The target is ribonuclease VapC from Chloroflexota.

Target sequence: MTTYMVDTHSLLWAFHKPGKLGKEARRAFEEAANGESRLLIPVMVLAELIFTIENKPVQADLEKILFAIQNSPNIDFVDFDYETALQLRNLTAIPEMHDRIIVAAAIEHEATLITFDKTIRESGLVDVVW

Starting antibody Fv, with heavy and light chains each numbered sequentially: VH: QVQLQESGPGLVKPSQTLSLTCTVSAYSIFPVLLYNWIRQHPGKGLEWIGYIDYLGDTNYNPSLKSRVTISRDTSKNQFSLKLSSVTAADTAVYYCARHLVDEYFESWGQGTTLTVSS VL: DIQMTQSPSSLSASVGDRVTITCRASQNINNELAWYQQKPGKVPKPLIYSASSLQSGVPSRFSGSGSGTDFTLTISSLQPEDVATYFCHQYYSLPFTFGAGTKLELK

Modelled complex:
């Protein structure tokens, strides 16, 4: 059973503009919705999503998004803890802090990351789909 | 693979409201999935009626919009079509279908015949 | 609304014939066109998506081509099981629309 993880853009687009997702990203969300895979959301990604909706002119309903996430059986949240923070030192190929945190979480959970990000894809540190 | 199955009365009198239900093997309110009603008139092509998205928001064919309501009950893995003020012109085979956003209809139900007759 | 004009409305062909069916959109739909096969009493079955991409499990004798407004479905060597009605479908913009269909029969 495949385990997927989202970054902030892929999660936001999944709920706000799902047509902007790549074809493999849409299939990954479909697999999770069918119960065929597991979808992990790093808690930092959820925090960035909330901040983005509050601070940008994004036509998105946060309460409906949270309801959908909370009531989806194959979606789980993953925490960012002290030991994961120490692992950031080993991921210098990813210079942006938020991206590095997401990549560290994906490595820890052996997850395929749903992302458009070129730096992450070219790093070879995790499997990606888009 | 998702399975879809239509159910409904088969026969409706003119001026009444037809009501159809689609049962989905795994109904997901996941945002990339759109749940549709499509109909096929006798000896004619297919006509898209509308869809419901993960927010519960609907999009309807403008030709039918004044008479159509699509709704869902996710606790029963169902979504439904109501079409008011029916006439003989609404006699058709009605299909439910699911598609990924910006894609074609990959998953179809088996269809149910709905006849409008006095 | 984008009108989909499909031709011919019907045709007869022999086993082994090359069959060509066309679909014209009233405006540019890029490659957002699908072809469906419908046998009598059955649900439409997708054959081709994105104008030319073959759906999984569809025999390789089926192919699609075109972009913009003019699209073609080709059966390279007709088989008896290909007797059906064929529809094109645009998913470029709402409302989604379909061609009127092409009924394919054996001679």
């Amino acid at each position: 059973m495949t385990t997927y993880m989202v970054d902030t853009h892929s999660l936001l687009w999944a709920f706000h503009k799902p047509g902007k997702l790549g074809k493999e990203a849409r299939r990954a969300f479909e697999e999770a919705a069918n119960g065929e895979s597991r979808l992990l959301i790093p808690v930092m990604v959820l925090a960035e999503l909330i901040f983005t909706i509050e601070n940008k002119p994004v036509q998105a309903d946060l309460e409906k998004i949270l309801f959908a996430i909370q009531n989806s059986p194959n979606i789980d949240f993953v925490d960012f803890d002290y030991e994961t923070a120490l692992q950031l030192r080993n991921l210098t190929a990813i210079p942006e802090m938020h991206d590095r945190i997401i990549v560290a979480a994906a490595i820890e959970h052996e997850a395929t990351l749903i992302t458009f990000d070129k730096t992450i894809r070219e790093s070879g540190l995790v499997d990606v789909v888009w | 693979q998702v399975q879809l199955q239509e159910s409904g009365p088969g026969l409706v009198k003119p001026s009444q409201t037809l009501s159809l239900t689609c049962t989905v093997s795994a109904y997901s309110i996941f945002p990339v999935l759109l749940y549709n009603w499509i109909r096929q008139h006798p000896g004619k092509g297919l006509e898209w009626i509308g869809y419901i998205d993960y927010l519960g928001d609907t999009n309807y064919n403008p030709s039918l919009k004044s008479r159509v309501t699509i709704s869902r009950d996710t606790s029963k893995n169902q979504f439904s079509l109501k079409l008011s003020s029916v006439t003989a012109a609404d006699t058709a085979v009605y299909y439910c279908a699911r598609h990924l956003v910006d894609e074609y209809f990959e998953s179809w139900g088996q269809g149910t015949t709905l006849t409008v007759s006095s | 609304d984008i009108q989909m004009t499909q031709s011919p409305s019907s045709l007869s062909a022999s086993v082994g014939d090359r069959v060509t069916i066309t679909c014209r959109a009233s405006q540019n739909i890029n490659n957002e066109l699908a072809w469906y096969q419908q046998k009598p009493g059955k649900v439409p079955k997708p054959l081709i998506y994105s104008a030319s991409s073959l759906q999984s499990g569809v025999p390789s004798r089926f192919s699609g081509s075109g972009s913009g407004t003019d699209f073609t479905l080709t059966i390279s060597s007709l088989q008896p099981e290909d007797v059906a009605t064929y529809f094109c479908h645009q998913y470029y913009s709402l409302p989604f629309t379909f061609g009127a269909g092409t009924k394919l029969e054996l001679k």

Every structure and binding outcome described here was computed rather than measured.

The first design carried light p.Gln55Glu, in CDR-L2, where the glutamine had made no steady contact with the target. The binder's predicted hold became looser. The model could not place the variant with confidence, and the contacts offered no explanation for the loss. The starting sequence remained the template, the best design so far and the base for further mutations.

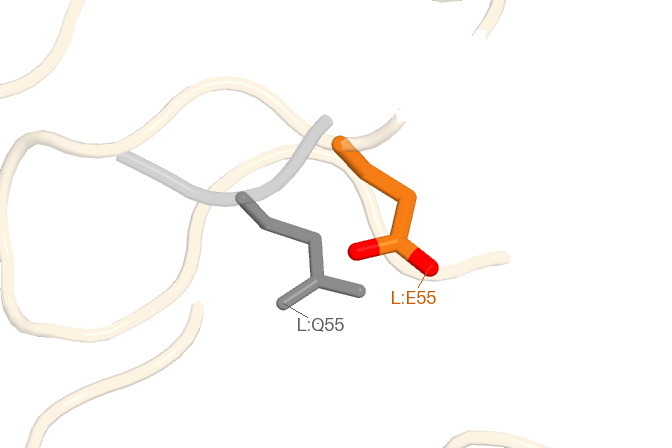
Light p.Gln55Glu has no target residue near enough to draw; close-ups show the old side chain in gray, the new one in orange and target residues in blue. Dashes in these pictures mark polar contacts in a single prediction; the discussion ignores those that don't recur across predictions.

Heavy p.Phe30Trp/p.Leu100Gly changed two loops together. In CDR-H1, Phe30 had rested against a largely hydrophobic patch formed by target Phe29, Ala33, Leu39, Ser72 and Ile75. In CDR-H3, Leu100 had lain along target Arg26, Arg27 and Glu30. The pair seemed to hurt predicted binding badly, and no reliable pose emerged. Tryptophan may have been too bulky for the patch, while glycine removed a packing side chain and may have loosened its loop. Either could have been responsible.

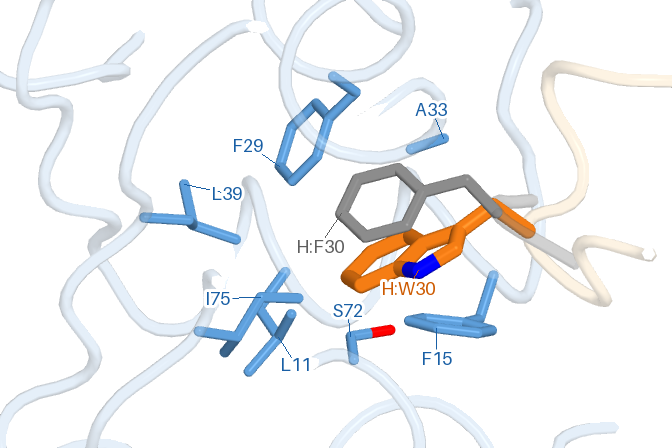
Heavy p.Phe30Trp is shown among target residues including Phe15, Phe29, Leu39 and Ile75.

Heavy p.Val101Ile added one carbon to a CDR-H3 side chain that had touched target Pro18. For modelled engagement of the target, the outcome was a large loss. The complex was too uncertain to read new contacts from, but one inference is that the space beside the rigid proline had little room to spare. A chemically conservative swap can still be a substantial change in shape.

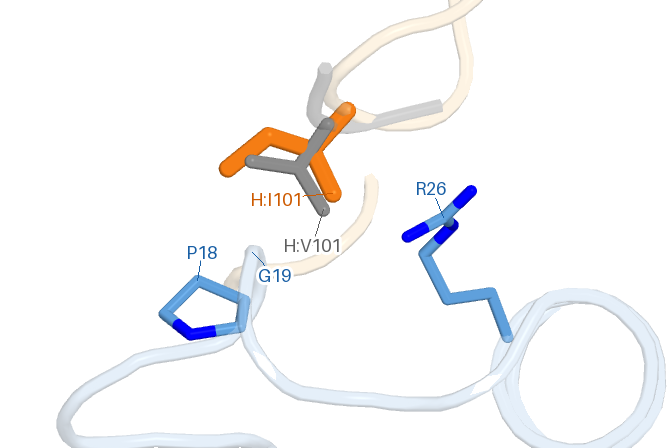
Heavy p.Val101Ile appears beside target Pro18, Gly19 and Arg26.

Heavy p.Phe30Tyr put a hydroxyl on the CDR-H1 ring that had nestled against target Phe29, Leu39, Ile75 and their neighbors. The result was a steep drop in predicted binding, with no trustworthy pose. Because this mutation came alone, it showed that the position itself was sensitive. The patch probably suited both the shape and the nonpolar character of phenylalanine: a buried hydroxyl needs extra room, and a hydrogen-bond partner to replace the water it gives up.

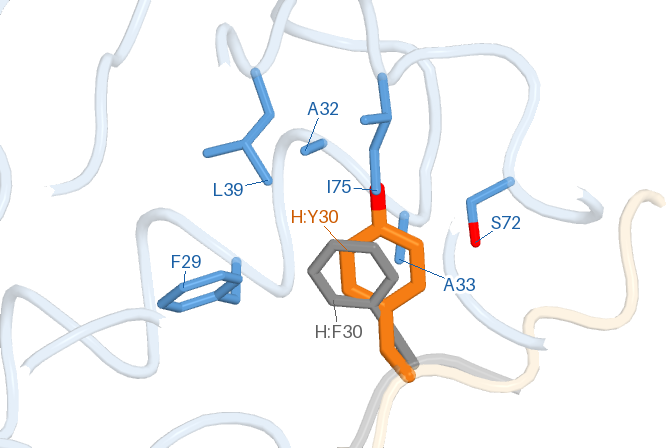
Heavy p.Phe30Tyr is drawn with target residues including Phe29, Ala33, Leu39 and Ile75.

The next design combined heavy p.Tyr27Met in CDR-H1 with light p.Tyr92Asn in CDR-L3. Neither tyrosine had been in steady contact with the target. When the pair was evaluated for predicted binding, the call was favorable, and it became the template.

Neither new residue made steady contact either, but the CDR-H1 contacts rearranged. Heavy Ile29 gained packing against target Phe15, Ile69 and Ile75. Meanwhile, heavy Ser28 and Phe30 lost their packing against target Ala33, and heavy Pro31 let go of target Ala14. The benefit was presumably indirect, perhaps a change in how the loop settled, and could not be assigned to either mutation alone.

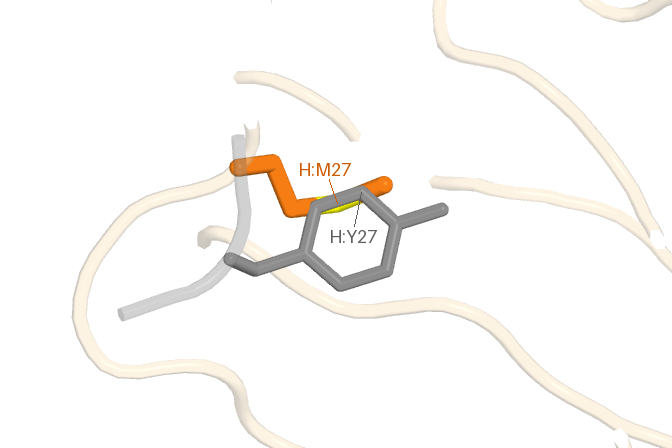
Heavy p.Tyr27Met is shown with no target residue close enough to draw.

Heavy p.Val32Phe enlarged a CDR-H1 residue that, in the new template, sat against target Pro18 and Arg26. The computed grip on the target became far looser. No dependable arrangement of the complex was found. Most likely, a rigid aromatic ring could not fit where the compact valine had been without displacing the loop.

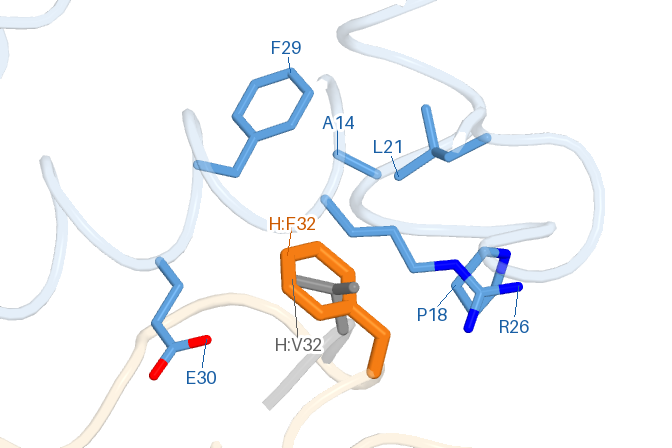
Heavy p.Val32Phe is surrounded by target residues including Pro18, Leu21, Arg26 and Phe29.

Heavy p.Tyr54Phe/p.Asp102Phe removed polar groups from two loops. Tyr54 in CDR-H2 had leaned on target Ala68, and Asp102 in CDR-H3 had formed a salt bridge with target Arg26. These mutations appeared to harm predicted binding and were not kept.

Heavy Phe54 still touched target Ala68. Heavy Phe102 lay against target Gly19 and Arg26, but the salt bridge was gone, as was the packing of heavy Val101 against that arginine. Trading a charge pair for nonpolar contact may have been a poor exchange, although the missing tyrosine hydroxyl could also have contributed.

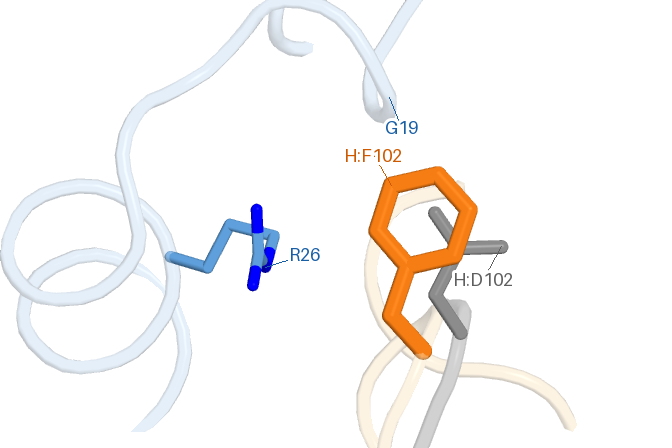
Heavy p.Asp102Phe is shown next to target Gly19 and Arg26.

Heavy p.Leu33Val/p.Glu103Ser shortened two side chains. Leu33 in CDR-H1 had contacted target Glu30, and Glu103 in CDR-H3 had made a salt bridge with target Arg27. Modelled engagement was essentially unchanged, and the template stayed as it was.

Heavy Val33 still reached target Glu30, whereas heavy Ser103 had no lasting contact. Heavy Arg98 gained packing against target Glu30, and heavy Leu100 lost its contact with target Arg26. The lost salt bridge may have been worth little, as is common when water competes for the charges, or the other changes may have offset it.

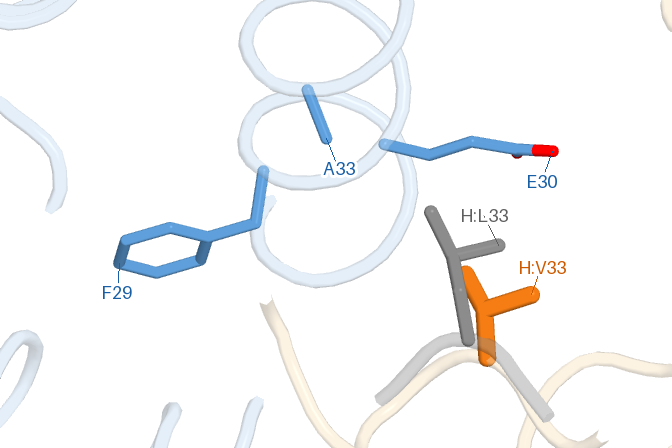
Heavy p.Leu33Val appears with target Phe29, Glu30 and Ala33.

Heavy p.Ser28Ile/p.Arg98Ile placed isoleucine at two polar positions. Ser28 in CDR-H1 had only grazed target Ala33, while Arg98 in CDR-H3 had made a salt bridge to target Glu30 and a hydrogen bond to target Asn34. The outcome was a large loss of predicted binding, and the binder's placement became uncertain. Isoleucine can make neither of the arginine's polar interactions, so their removal was a plausible cause, though crowding at heavy position 28 could not be excluded.

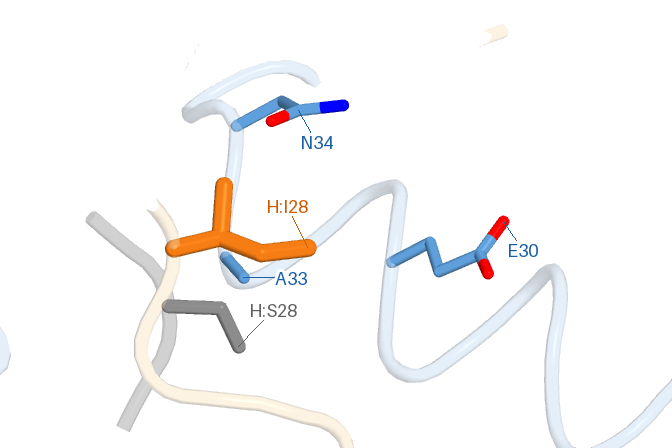
Heavy p.Ser28Ile is drawn near target Glu30, Ala33 and Asn34.

Heavy p.Phe30Leu/p.Leu33Pro fell entirely within CDR-H1. In this template, Phe30 had fitted among target Ala14, Phe15, Phe29, Leu39 and Ile75, and heavy Leu33 had touched target Glu30. The verdict on computed binding was strongly unfavorable. Without a credible pose, the reasons were a matter of inference: leucine lacks the broad, flat face of a phenyl ring, and proline restricts the backbone in ways that could have bent the loop.

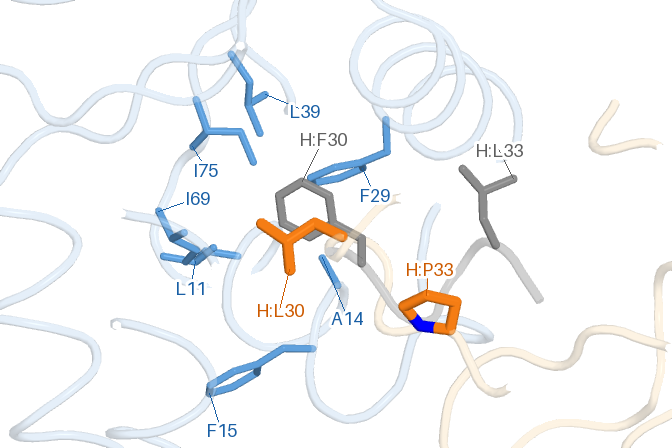
Heavy p.Phe30Leu/p.Leu33Pro is shown with target residues including Phe15, Phe29, Leu39 and Ile75.

Heavy p.Leu55Ile exchanged a CDR-H2 residue for its isomer. The leucine had both packed against target Lys64 and made a backbone hydrogen bond with it. The expected hold on the target became much looser, and the model settled on no convincing complex. Since size and hydrophobicity hardly changed, shape was the likely issue. Isoleucine branches right beside the backbone, which may have disturbed the local conformation behind that hydrogen bond.

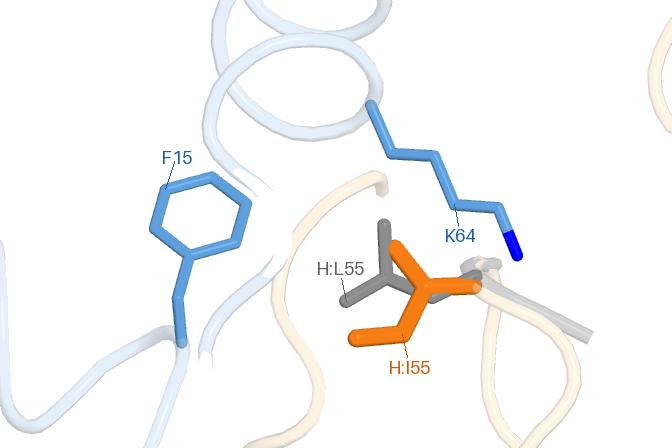
Heavy p.Leu55Ile appears alongside target Phe15 and Lys64.

Heavy p.Phe30Asp/p.Leu55Met replaced both the CDR-H1 ring on the target's hydrophobic patch and the CDR-H2 leucine beside target Lys64. The combination seemed very damaging to predicted binding, and it left no pose reliable enough to interpret. Burying a charged aspartate among nonpolar side chains is generally costly, which could account for the result. The methionine's share was unknown.

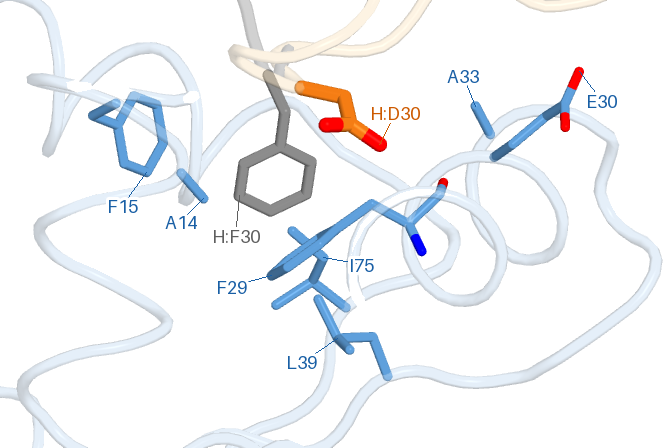
Heavy p.Phe30Asp is laid onto the template's pose, with target residues including Phe15, Phe29, Leu39 and Ile75.

Heavy p.Phe30Ile/p.Glu103Leu altered the same ring together with the CDR-H3 glutamate that had paired with target Arg27. Computed engagement fell sharply, and the binder could not be placed with any certainty. Losing the glutamate had been tolerated in the design with serine there, so suspicion fell mainly on heavy position 30, where a branched aliphatic chain probably could not reproduce the ring's fit. An effect of the new leucine remained possible.

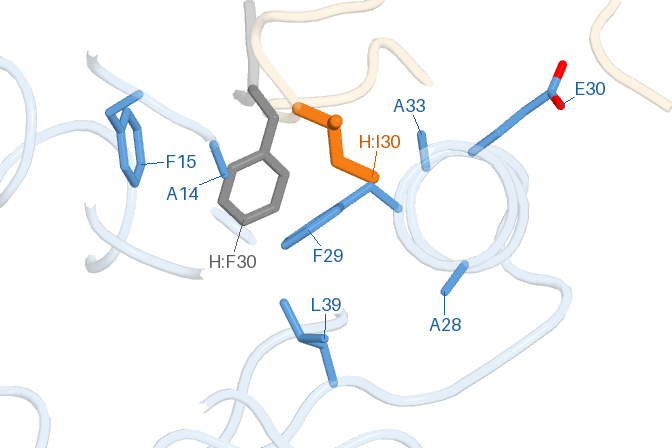
Heavy p.Phe30Ile is overlaid on the template's pose, among target residues including Ala14, Phe15, Phe29 and Leu39.

Heavy p.Ser28Leu/p.Leu55Phe added bulk in CDR-H1, where the serine had brushed target Ala33, and in CDR-H2, where the leucine had held target Lys64. The result was a loss of predicted binding, so the template was retained.

The pose shifted. Heavy Leu28 packed against target Ala33, and heavy Phe55 against target Lys64 and Phe67, but without the backbone hydrogen bond. Heavy Ile29 exchanged target Phe15 and Ile69 for Phe67, and heavy Gln1 lost a backbone hydrogen bond to target Glu36. Heavy Phe30 and Pro31 picked up target Ala33 and Lys64, respectively. The larger side chains seemed to have bought new contacts at the price of a poorer overall fit.

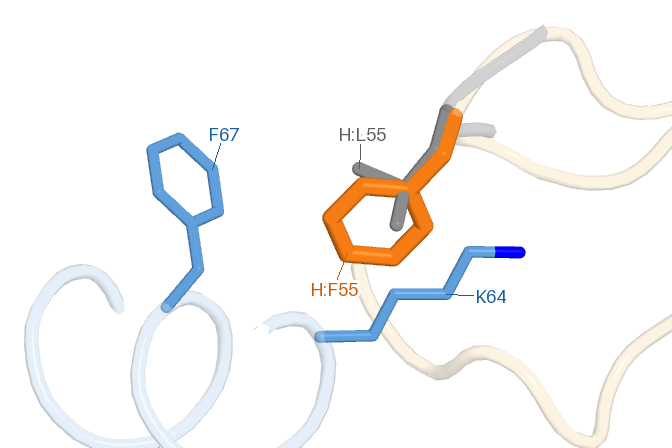
Heavy p.Leu55Phe is shown with target Lys64 and Phe67, with the old binder laid onto the new pose.

Another design joined heavy p.Glu106Arg in CDR-H3 with light p.Gln55Glu in CDR-L2. Heavy Glu106 had formed a salt bridge with target Arg27 while sitting close to the like charge of target Glu30. The light glutamine had no steady partner on the target. The call on predicted binding was favorable, and both mutations entered the template.

Heavy Arg106 reversed the charge relationships, bridging to target Glu30 and packing against target Arg27 despite their shared positive charge. Heavy Val32 also gained contact with target Phe29. Light Glu55 made no steady contact and had been unfavorable alone, which pointed toward the arginine as the source of the gain. That earlier test used a different template, however, and the two new charges might have worked together.

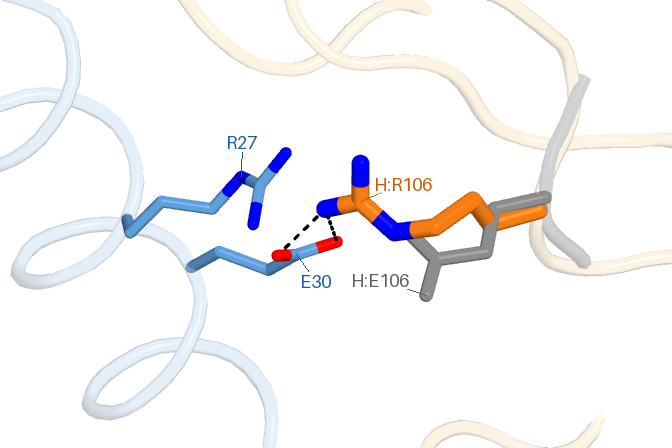
Heavy p.Glu106Arg is drawn with target Arg27 and Glu30.

Heavy p.Ile29Gly removed a CDR-H1 side chain that had touched target Phe15, Ala68, Ile69, Ser72 and Ile75. The predicted hold on the target became much tighter, and the mutation was carried forward.

Heavy Gly29 made a backbone hydrogen bond to target Ser72. Heavy Phe30 gained packing against that serine, heavy Ala26 met target Pro73, and heavy Gln1 formed a backbone-to-backbone hydrogen bond with target Asn34. In exchange, heavy Phe30 lost target Ala14, and heavy Asp102 lost its salt bridge with target Arg26. Glycine's small size and conformational freedom probably let the loop lie closer to the target. For all its contacts, the isoleucine may have been propping the loop away from a better fit.

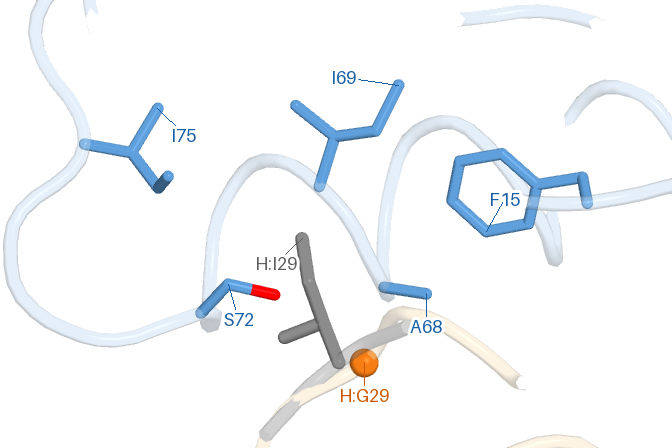
Heavy p.Ile29Gly appears with target Phe15, Ala68, Ile69, Ser72 and Ile75.

That design was the best overall, with a confidently modelled interface and far better predicted binding than the start. It carried heavy p.Tyr27Met/p.Ile29Gly/p.Glu106Arg and light p.Gln55Glu/p.Tyr92Asn.

Final sequence: VH: QVQLQESGPGLVKPSQTLSLTCTVSAMSGFPVLLYNWIRQHPGKGLEWIGYIDYLGDTNYNPSLKSRVTISRDTSKNQFSLKLSSVTAADTAVYYCARHLVDEYFRSWGQGTTLTVSS VL: DIQMTQSPSSLSASVGDRVTITCRASQNINNELAWYQQKPGKVPKPLIYSASSLESGVPSRFSGSGSGTDFTLTISSLQPEDVATYFCHQYNSLPFTFGAGTKLELK

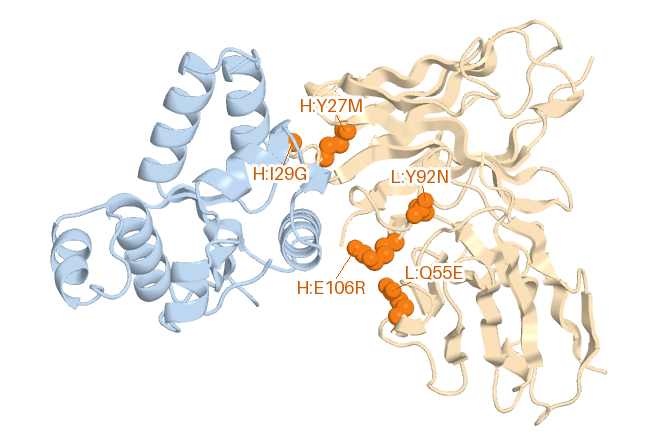
The whole final complex has the target in pale blue and the binder in pale orange, with side chains that differ from the start as orange spheres.

The predictions favored an interface carried by the heavy chain, with Phe30 seated among target Leu11, Phe15, Phe29, Leu39, Ser72 and Ile75. Every design that replaced this ring fared far worse, although only tyrosine was tested alone. Beside it, they preferred glycine to isoleucine at heavy position 29. Around this center they favored modest hydrophobic side chains of particular shapes: heavy Val32 and Val101 against target Pro18, and heavy Leu55 against target Lys64.

On the target's charged helix, the favored design paired heavy Arg98 and Arg106 with target Glu30, with the former also reaching target Asn34. Heavy Leu33 and Glu103 were more forgiving, tolerating a joint change to smaller residues. The predictions argued against enlarging the two valines, changing the branching of heavy Leu55 or adding polarity at heavy position 30 and, less directly, against removing heavy Arg98. Overall, they favored a closely fitting CDR-H1 and positive charge facing target Glu30 over added hydrophobic bulk.